Scientist: This site on LSm8, a U6 snRNA-associated Sm-like protein from flowering plants, mixes greasy side chains, exposed backbone and charged groups. How does a nanobody cover the greasy parts without stranding the polar ones away from water?

The target is: MASGGPALESLVNQVISVITNDGRNIVGTLRGFDQATNIILDESHERVYSTKEGVQQLVLGLYIIRGDNISVVGEVDEDLDARLDLSKLRAHPLKPVIH

The starting nanobody is: EVQLVESGGGLVQPGGSLTLSCAASGFTVSDYAMAWYRQAPGKKRELVAGILISGTTFYMDSVKGRFTISRDNAKNSVYLQMNSLRAEDTAVYYCARLKDDNRLSPPYAFSWGQGTLVTVSS

Modelled complex:
């Protein structure tokens, strides 16, 4: 991940998607962060992928992710995301990220 | 019995400073994530800042750079140093023990004190 400072500042109050080192996908609104890239997400949920079922969404609410567990942070394209039918998507679960 | 007692609130002018204290009994503060929340009149209770079991501190963007949370394990207490206070910081401030180290929504707070009022006014 690039610098956490300037890039993350522009994402405050935006919906972001995070991939964690243990392979979780967590989506929520960025409400806070620090230089170690610890982040606070509001109205967050985890998206759980499988080959057998549609994407499951586990509600997390206001949630902190430690910077040492973050692999990827990206801004969500809300128009595209709104058009996805998560109940029809199938994918292999992401394995833990190897560094 | 778990108890949290907040103190240190008061009336302060914009730009001023206050230190809030949270004295805990019935548990060891370093064994839990601890957080400060606030509730302004007519608004929902919102997270302000917290400290994880590891000692890692975190802040909502609205207070980052102005507020500092700290923990004193010898006194079993948590503090919130508030600097550069603004009118929008006016609220009742609550200390809370969290049920886990990640979920910060108010329903995941285990217990609350009575709160301490901070009024920022000319």
């Amino acid at each position: 991940m690039a610098s956490g400072g300037p890039a993350l500042e522009s994402l405050v109050n935006q919906v972001i998607s995070v991939i964690t080192n243990d392979g979780r996908n967590i989506v929520g609104t960025l409400r806070g962060f620090d230089q170690a890239t610890n982040i606070i997400l509001d109205e967050s949920h985890e998206r759980v992928y499988s080959t057998k079922e549609g994407v499951q969404q586990l509600v997390l609410g206001l949630y902190i992710i430690r910077g040492d567990n973050i692999s990827v942070v990206g801004e969500v394209d809300e128009d595209l995301d709104a058009r996805l039918d998560l109940s029809k998507l199938r994918a292999h679960p992401l394995k833990p990220v190897i560094h | 019995e778990v108890q949290l007692v907040e103190s240190g609130g008061g009336l302060v002018q914009p730009g001023g400073s206050l230190t809030l204290s949270c004295a805990a009994s019935g548990f060891t503060v370093s064994d839990y994530a601890m957080a400060w929340y606030r509730q302004a009149p007519g608004k929902k209770r919102e997270l302000v800042a917290g400290i994880l079991i590891s000692g890692t501190t975190f802040y909502m963007d609205s207070v980052k750079g102005r507020f500092t949370i700290s923990r004193d394990n010898a006194k079993n207490s948590v503090y919130l140093q508030m600097n550069s206070l603004r009118a929008e910081d006016t609220a009742v401030y609550y200390c809370a023990r969290l049920k886990d180290d990640n979920r910060l929504s108010p329903p995941y707070a285990f217990s609350w004190g009575q709160g301490t009022l901070v009024t920022v006014s000319s």

Colleague: We can compare variants, though every structure and binding effect here is computed from modelled interfaces rather than measured.

Scientist: In the binder's CDR3, N102 rests against target Y63 and hydrogen-bonds to the backbone of target I64 through both its backbone and its side chain. Would N102→F give me a better binder?

Colleague: No, a worse one is predicted. The design has no reliable pose, so I can only suspect the lost side-chain hydrogen bond. The start remains the best design so far.

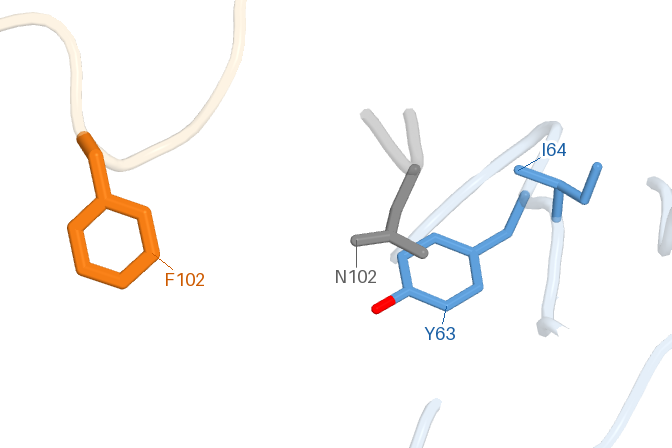
N102→F overlaid on the earlier pose, with the old side chain gray, the new one orange, and target Y63 and I64 blue. Each close-up shows one of several predicted models, with close polar atoms joined by dashes; some don't hold up in repeat predictions, and the text doesn't count them.

Scientist: Its neighbour D101 only grazes target I64. Does D101→H tighten or loosen the modelled complex?

Colleague: It loosens it greatly, leaving no convincing placement. So slight a contact doesn't explain that; perhaps the aspartate helps shape CDR3.

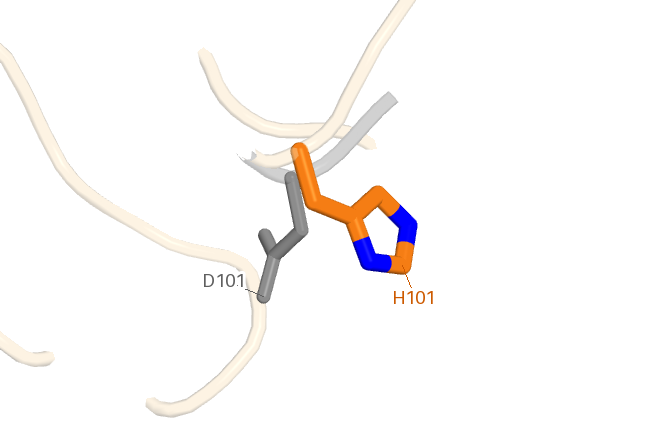
D101→H, with no target residue near enough to draw.

Scientist: F58 in CDR2 lies against target I40 and I64. Is binding impaired by F58→K?

Colleague: Yes, predicted binding is impaired, and the pose is uncertain. A charged, flexible lysine is probably a poor cover for those isoleucines.

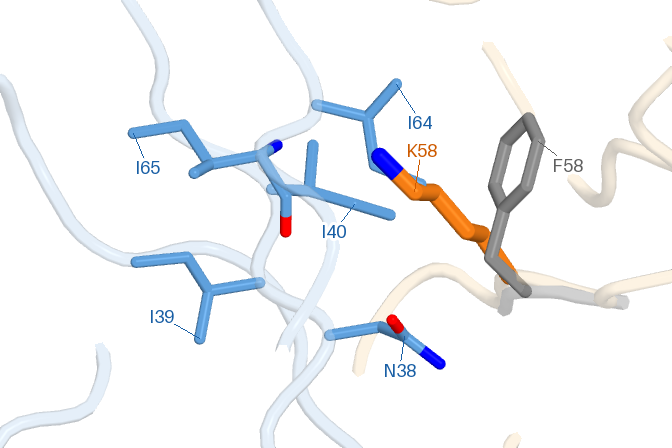
F58→K overlaid on the earlier pose, with target N38, I39, I40, I64 and I65.

Scientist: Binder Y59 just brushes target G32, F33 and I40. How would you characterise Y59→N?

Colleague: Unfavourable: computed binding suffers, and no clear pose emerges. The ring does little directly, so it may instead support the binder's own fold.

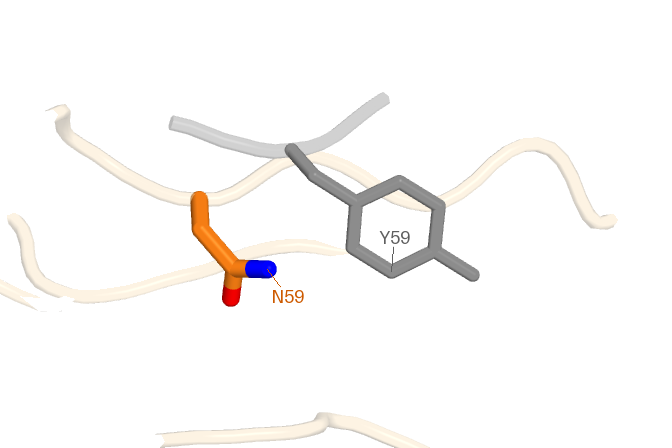
Y59→N, with no target residue within drawing range.

Scientist: Back at binder N102, which touches target Y63 and I64, does N102→M disrupt association?

Colleague: Yes, association is predicted to suffer, with no dependable pose. Methionine cannot replace the amide's hydrogen bond and apparently offers too little in exchange.

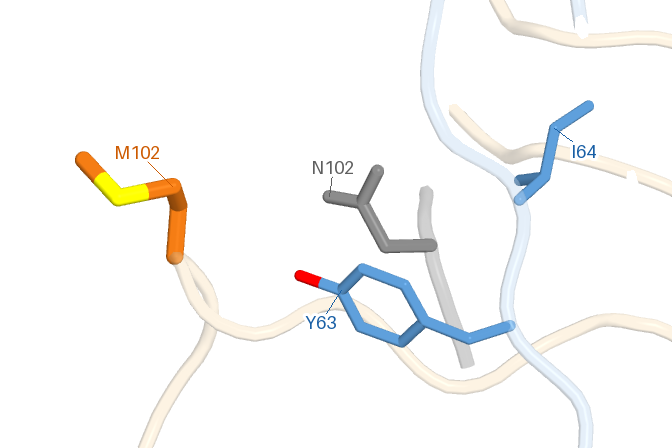
N102→M overlaid on the earlier pose, beside target Y63 and I64.

Scientist: T56 in CDR2 hardly reaches target N38 and R66. Does T56→L weaken or strengthen the grip?

Colleague: It weakens the predicted grip, and the binder's placement is unclear. A bigger, greasy side chain may not suit this polar edge.

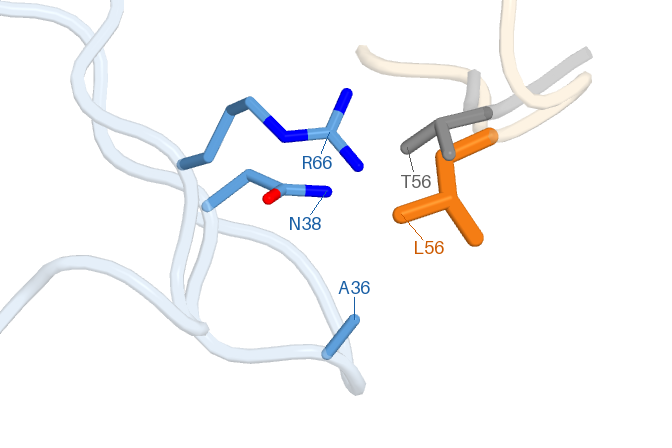
T56→L near target A36, N38 and R66.

Scientist: Would N102→Y, replacing the amide beside target Y63 and I64, give me a better binder?

Colleague: No, it is expected to be worse. The binder docks differently, with Y102 against target R66, a contact that seems not to repay those it gives up.

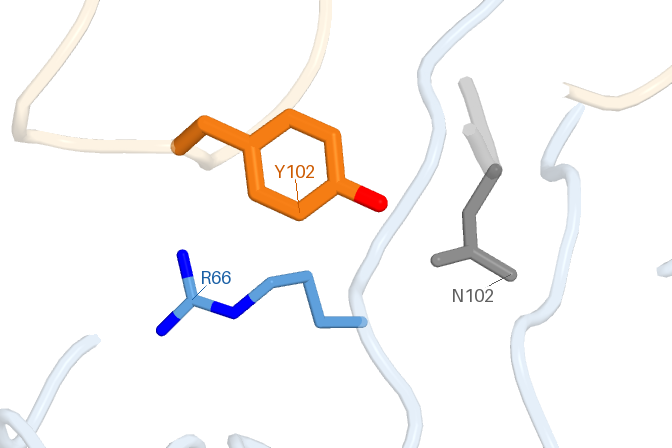
N102→Y near target R66, with the old binder overlaid on the new pose.

Scientist: Given binder T56's faint contact with target N38 and R66, does T56→E tighten or loosen the complex?

Colleague: It loosens the modelled complex, and no pose is trustworthy. A nearby arginine doesn't guarantee a salt bridge. Since leucine also loses, threonine's compact shape may be what matters.

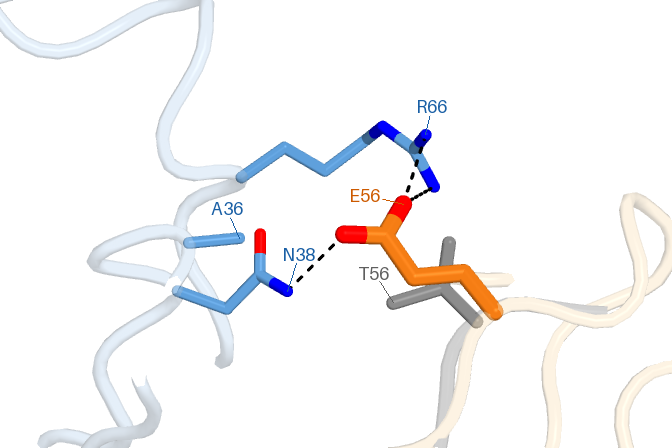
T56→E near target A36, N38 and R66.

Scientist: F58→Y adds just a hydroxyl to the binder's ring on target I40 and I64. Is binding impaired?

Colleague: Yes, severely in the prediction, with no settled pose. Burying a hydroxyl without a partner would be costly. Together with the lysine result, that suggests this spot needs a wholly nonpolar side chain.

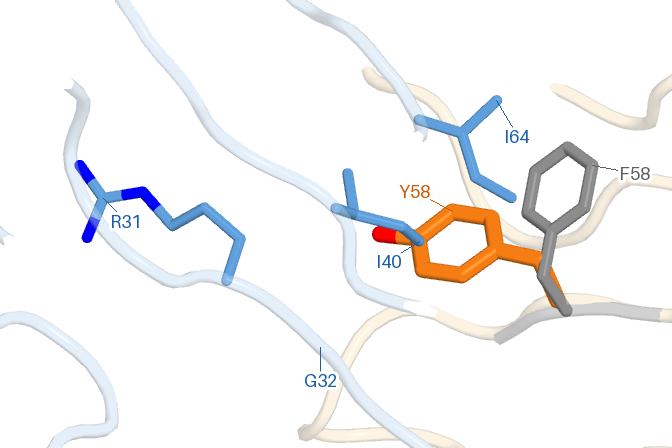
F58→Y overlaid on the earlier pose, with target R31, G32, I40 and I64.

Scientist: L104 in CDR3 pairs its backbone with target L62 and nestles against both L62 and I64. What is the effect of L104→K?

Colleague: Neutral: predicted binding is about the same. However, the pose changes and K104 makes no lasting target contact, so this doesn't show that the original patch accepts charge. The start is still the best design so far.

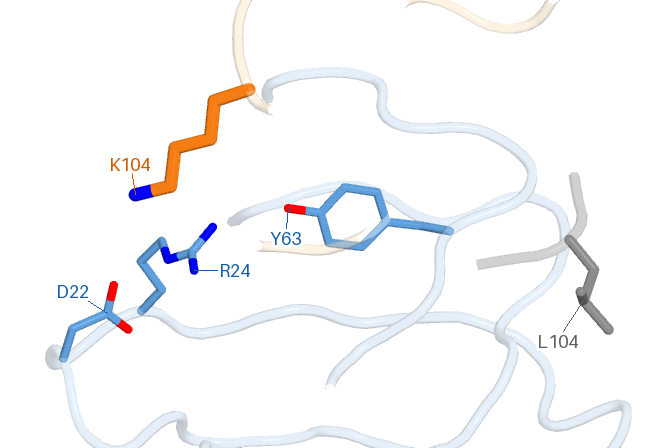
L104→K with target D22, R24 and Y63, the old binder overlaid on the new pose.

Scientist: S54 in CDR2 hydrogen-bonds to target R66. Does S54→D disrupt association?

Colleague: No, predicted association improves. D54 forms a salt bridge with R66, probably adding charge attraction where the geometry already suits a hydrogen bond. The contrast with T56→E suggests that placement of the acid matters. This becomes the best design so far, and D54 is carried forward.

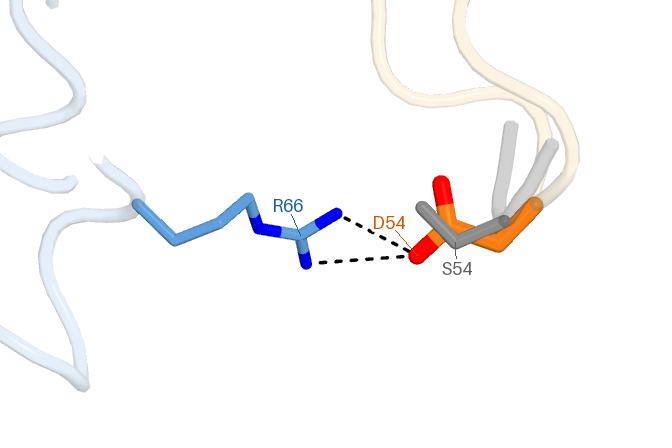
S54→D beside target R66.

Scientist: Binder S105 hydrogen-bonds to the backbone of target L62. Does adding S105→D weaken or strengthen the grip?

Colleague: Neither; the computed grip is essentially unchanged. D105 keeps that bond and also touches target G61 and L62, but the cost of drawing a charge out of water may cancel any gain. Serine stays.

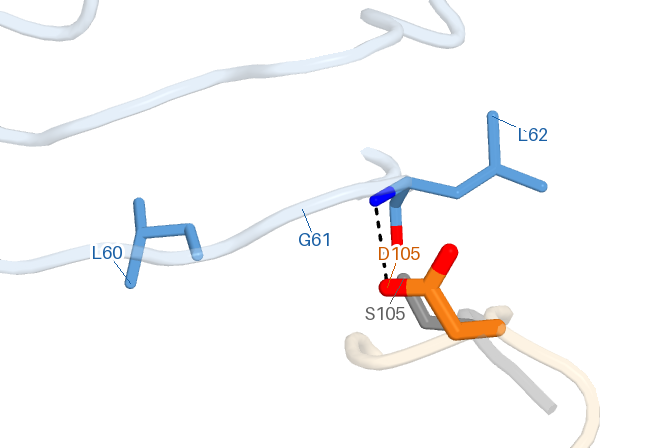
S105→D alongside target L60, G61 and L62.

Scientist: R103 in CDR3 leans on target Y63. Would R103→I give me a better binder than I have now?

Colleague: No, a far worse one is predicted, without a credible pose. Arginine's long chain and flat, charged tip can lie along an aromatic ring, which short, branched isoleucine probably cannot mimic.

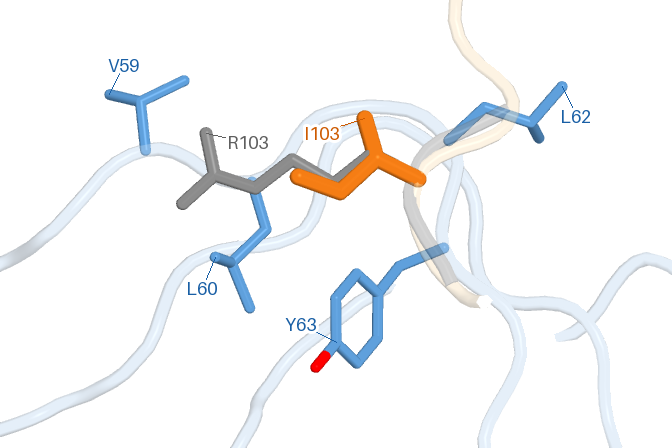
R103→I with target V59, L60, L62 and Y63.

Scientist: With D54 in place, binder N102 still touches target Y63 and bonds to the I64 backbone. Does N102→L tighten or loosen the complex?

Colleague: It loosens the modelled complex. L102 keeps the backbone pairing and presses against Y63 and I64, but loses the side-chain hydrogen bond. Its packing apparently falls short of compensating.

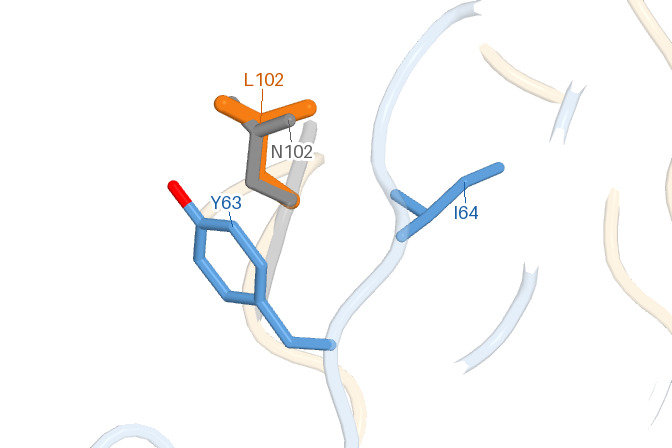
N102→L beside target Y63 and I64.

Scientist: T57 in CDR2 only skims target D34. Is binding impaired by T57→R?

Colleague: No, predicted binding is preserved. R57 also just skims D34, with no salt bridge, so the position seems too peripheral to use that charge. The mutation isn't kept.

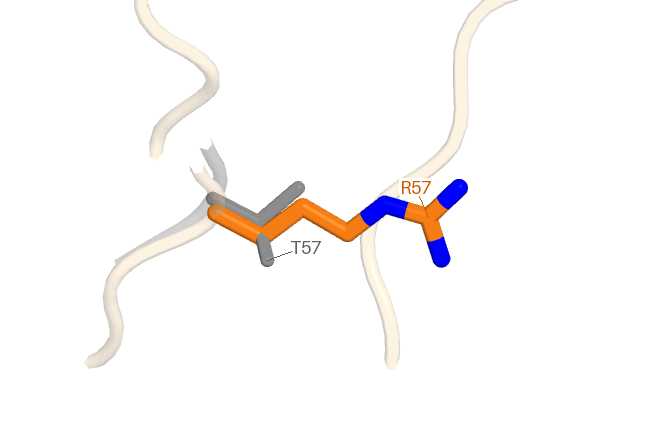
T57→R, with no target residue close enough to show.

Scientist: How would you characterise N102→F in the D54 design, again replacing the asparagine at target Y63 and I64?

Colleague: Favourable: predicted binding improves. F102 lies against Y63 and keeps the backbone bond to I64. Ring-on-ring packing may repay the lost amide bond better than leucine does. The same mutation loses on the starting sequence, so the benefit depends on D54, perhaps because the salt bridge steadies the pose. Methionine and tyrosine appear only without that support. The best design so far now carries D54 and F102.

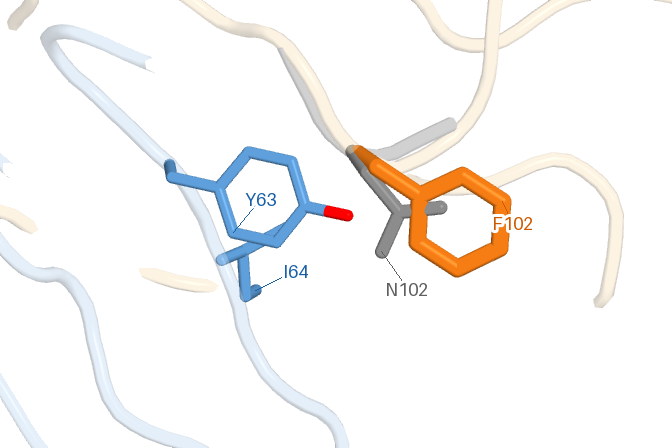
N102→F beside target Y63 and I64.

Scientist: Binder L104 covers target L62 and I64 and pairs with the L62 backbone. Does L104→E disrupt association?

Colleague: Yes, the predicted disruption is large, and no pose is reliable. A carboxylate is probably costly to bury there. Lysine breaks even only in another pose, so neither charge is seen to fit this patch. Leucine stays.

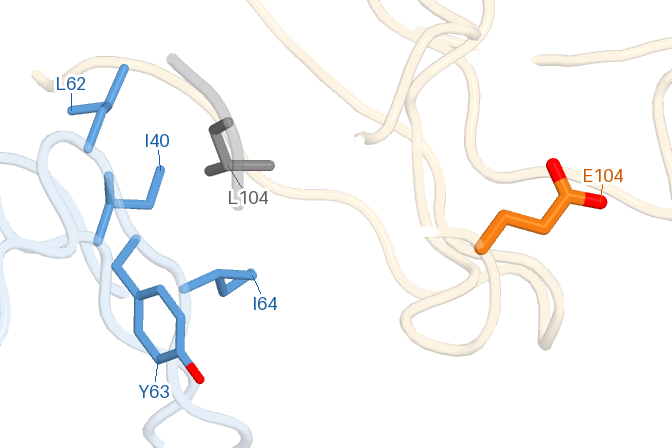
L104→E overlaid on the earlier pose, with target I40, L62, Y63 and I64.

Scientist: F110 in CDR3 has no persistent contact with the target. Does F110→I weaken or strengthen the grip?

Colleague: It strengthens the predicted grip, and the mutation is kept. I110 makes no lasting contact either, but binder framework residue L47 regains a contact with target I40 that the start also has. The effect may be indirect, through how CDR3 sits, though the contacts don't establish that.

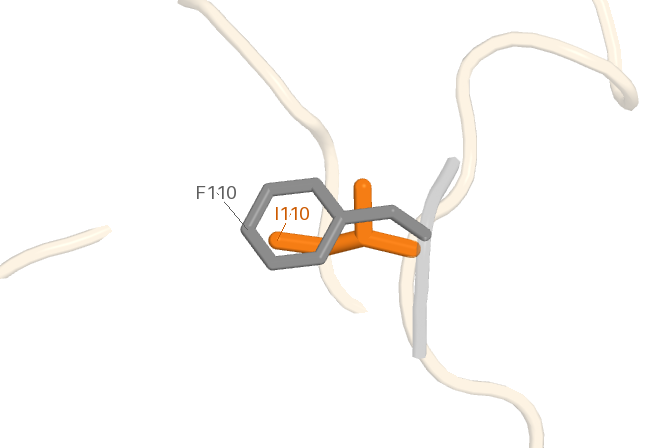
F110→I, with no target residue near enough to draw.

Scientist: Which design comes out best overall?

Colleague: The one combining S54→D, N102→F and F110→I. It is predicted to bind far better than the start, and its interface is modelled with confidence.

Its sequence is: EVQLVESGGGLVQPGGSLTLSCAASGFTVSDYAMAWYRQAPGKKRELVAGILIDGTTFYMDSVKGRFTISRDNAKNSVYLQMNSLRAEDTAVYYCARLKDDFRLSPPYAISWGQGTLVTVSS

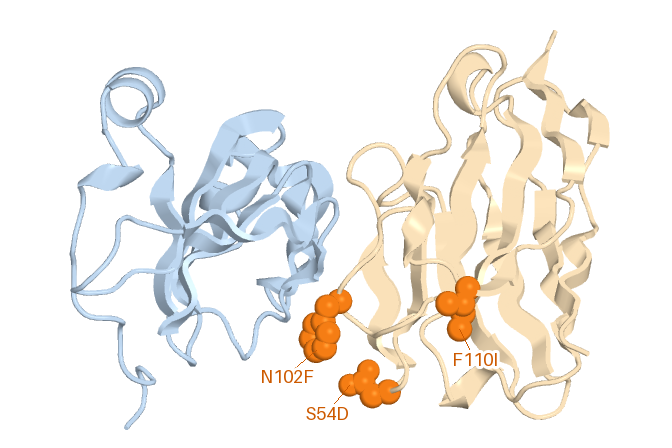
The whole final complex, with the target pale blue, the binder pale orange, and the side chains from S54→D, N102→F and F110→I as orange spheres.

Scientist: So what does this target want from a binder?

Colleague: The predictions favour nonpolar cover for target I40, L62 and I64, supplied by binder L47, F58, M60 and L104. Beside that patch, binder positions 102 and 104 pair backbones with target I64 and L62, and position 105 bonds to the L62 backbone as either serine or aspartate. Binder D61 and K64 hold the backbone of target R31 and F33, although the framework contacts go untested.

They also favour aspartate at binder position 54 facing target R66, arginine at 103 against target Y63 and, once D54 is present, phenylalanine at 102. Away from direct contact, isoleucine is preferred to phenylalanine at 110.

They argue against charge or a hydroxyl at binder position 58, an acid at 104, and treating hydrophobic residues as interchangeable at 102. Binder T56, Y59 and D101 are best retained, since the replacements tried all lower predicted binding despite how little those residues touch the target.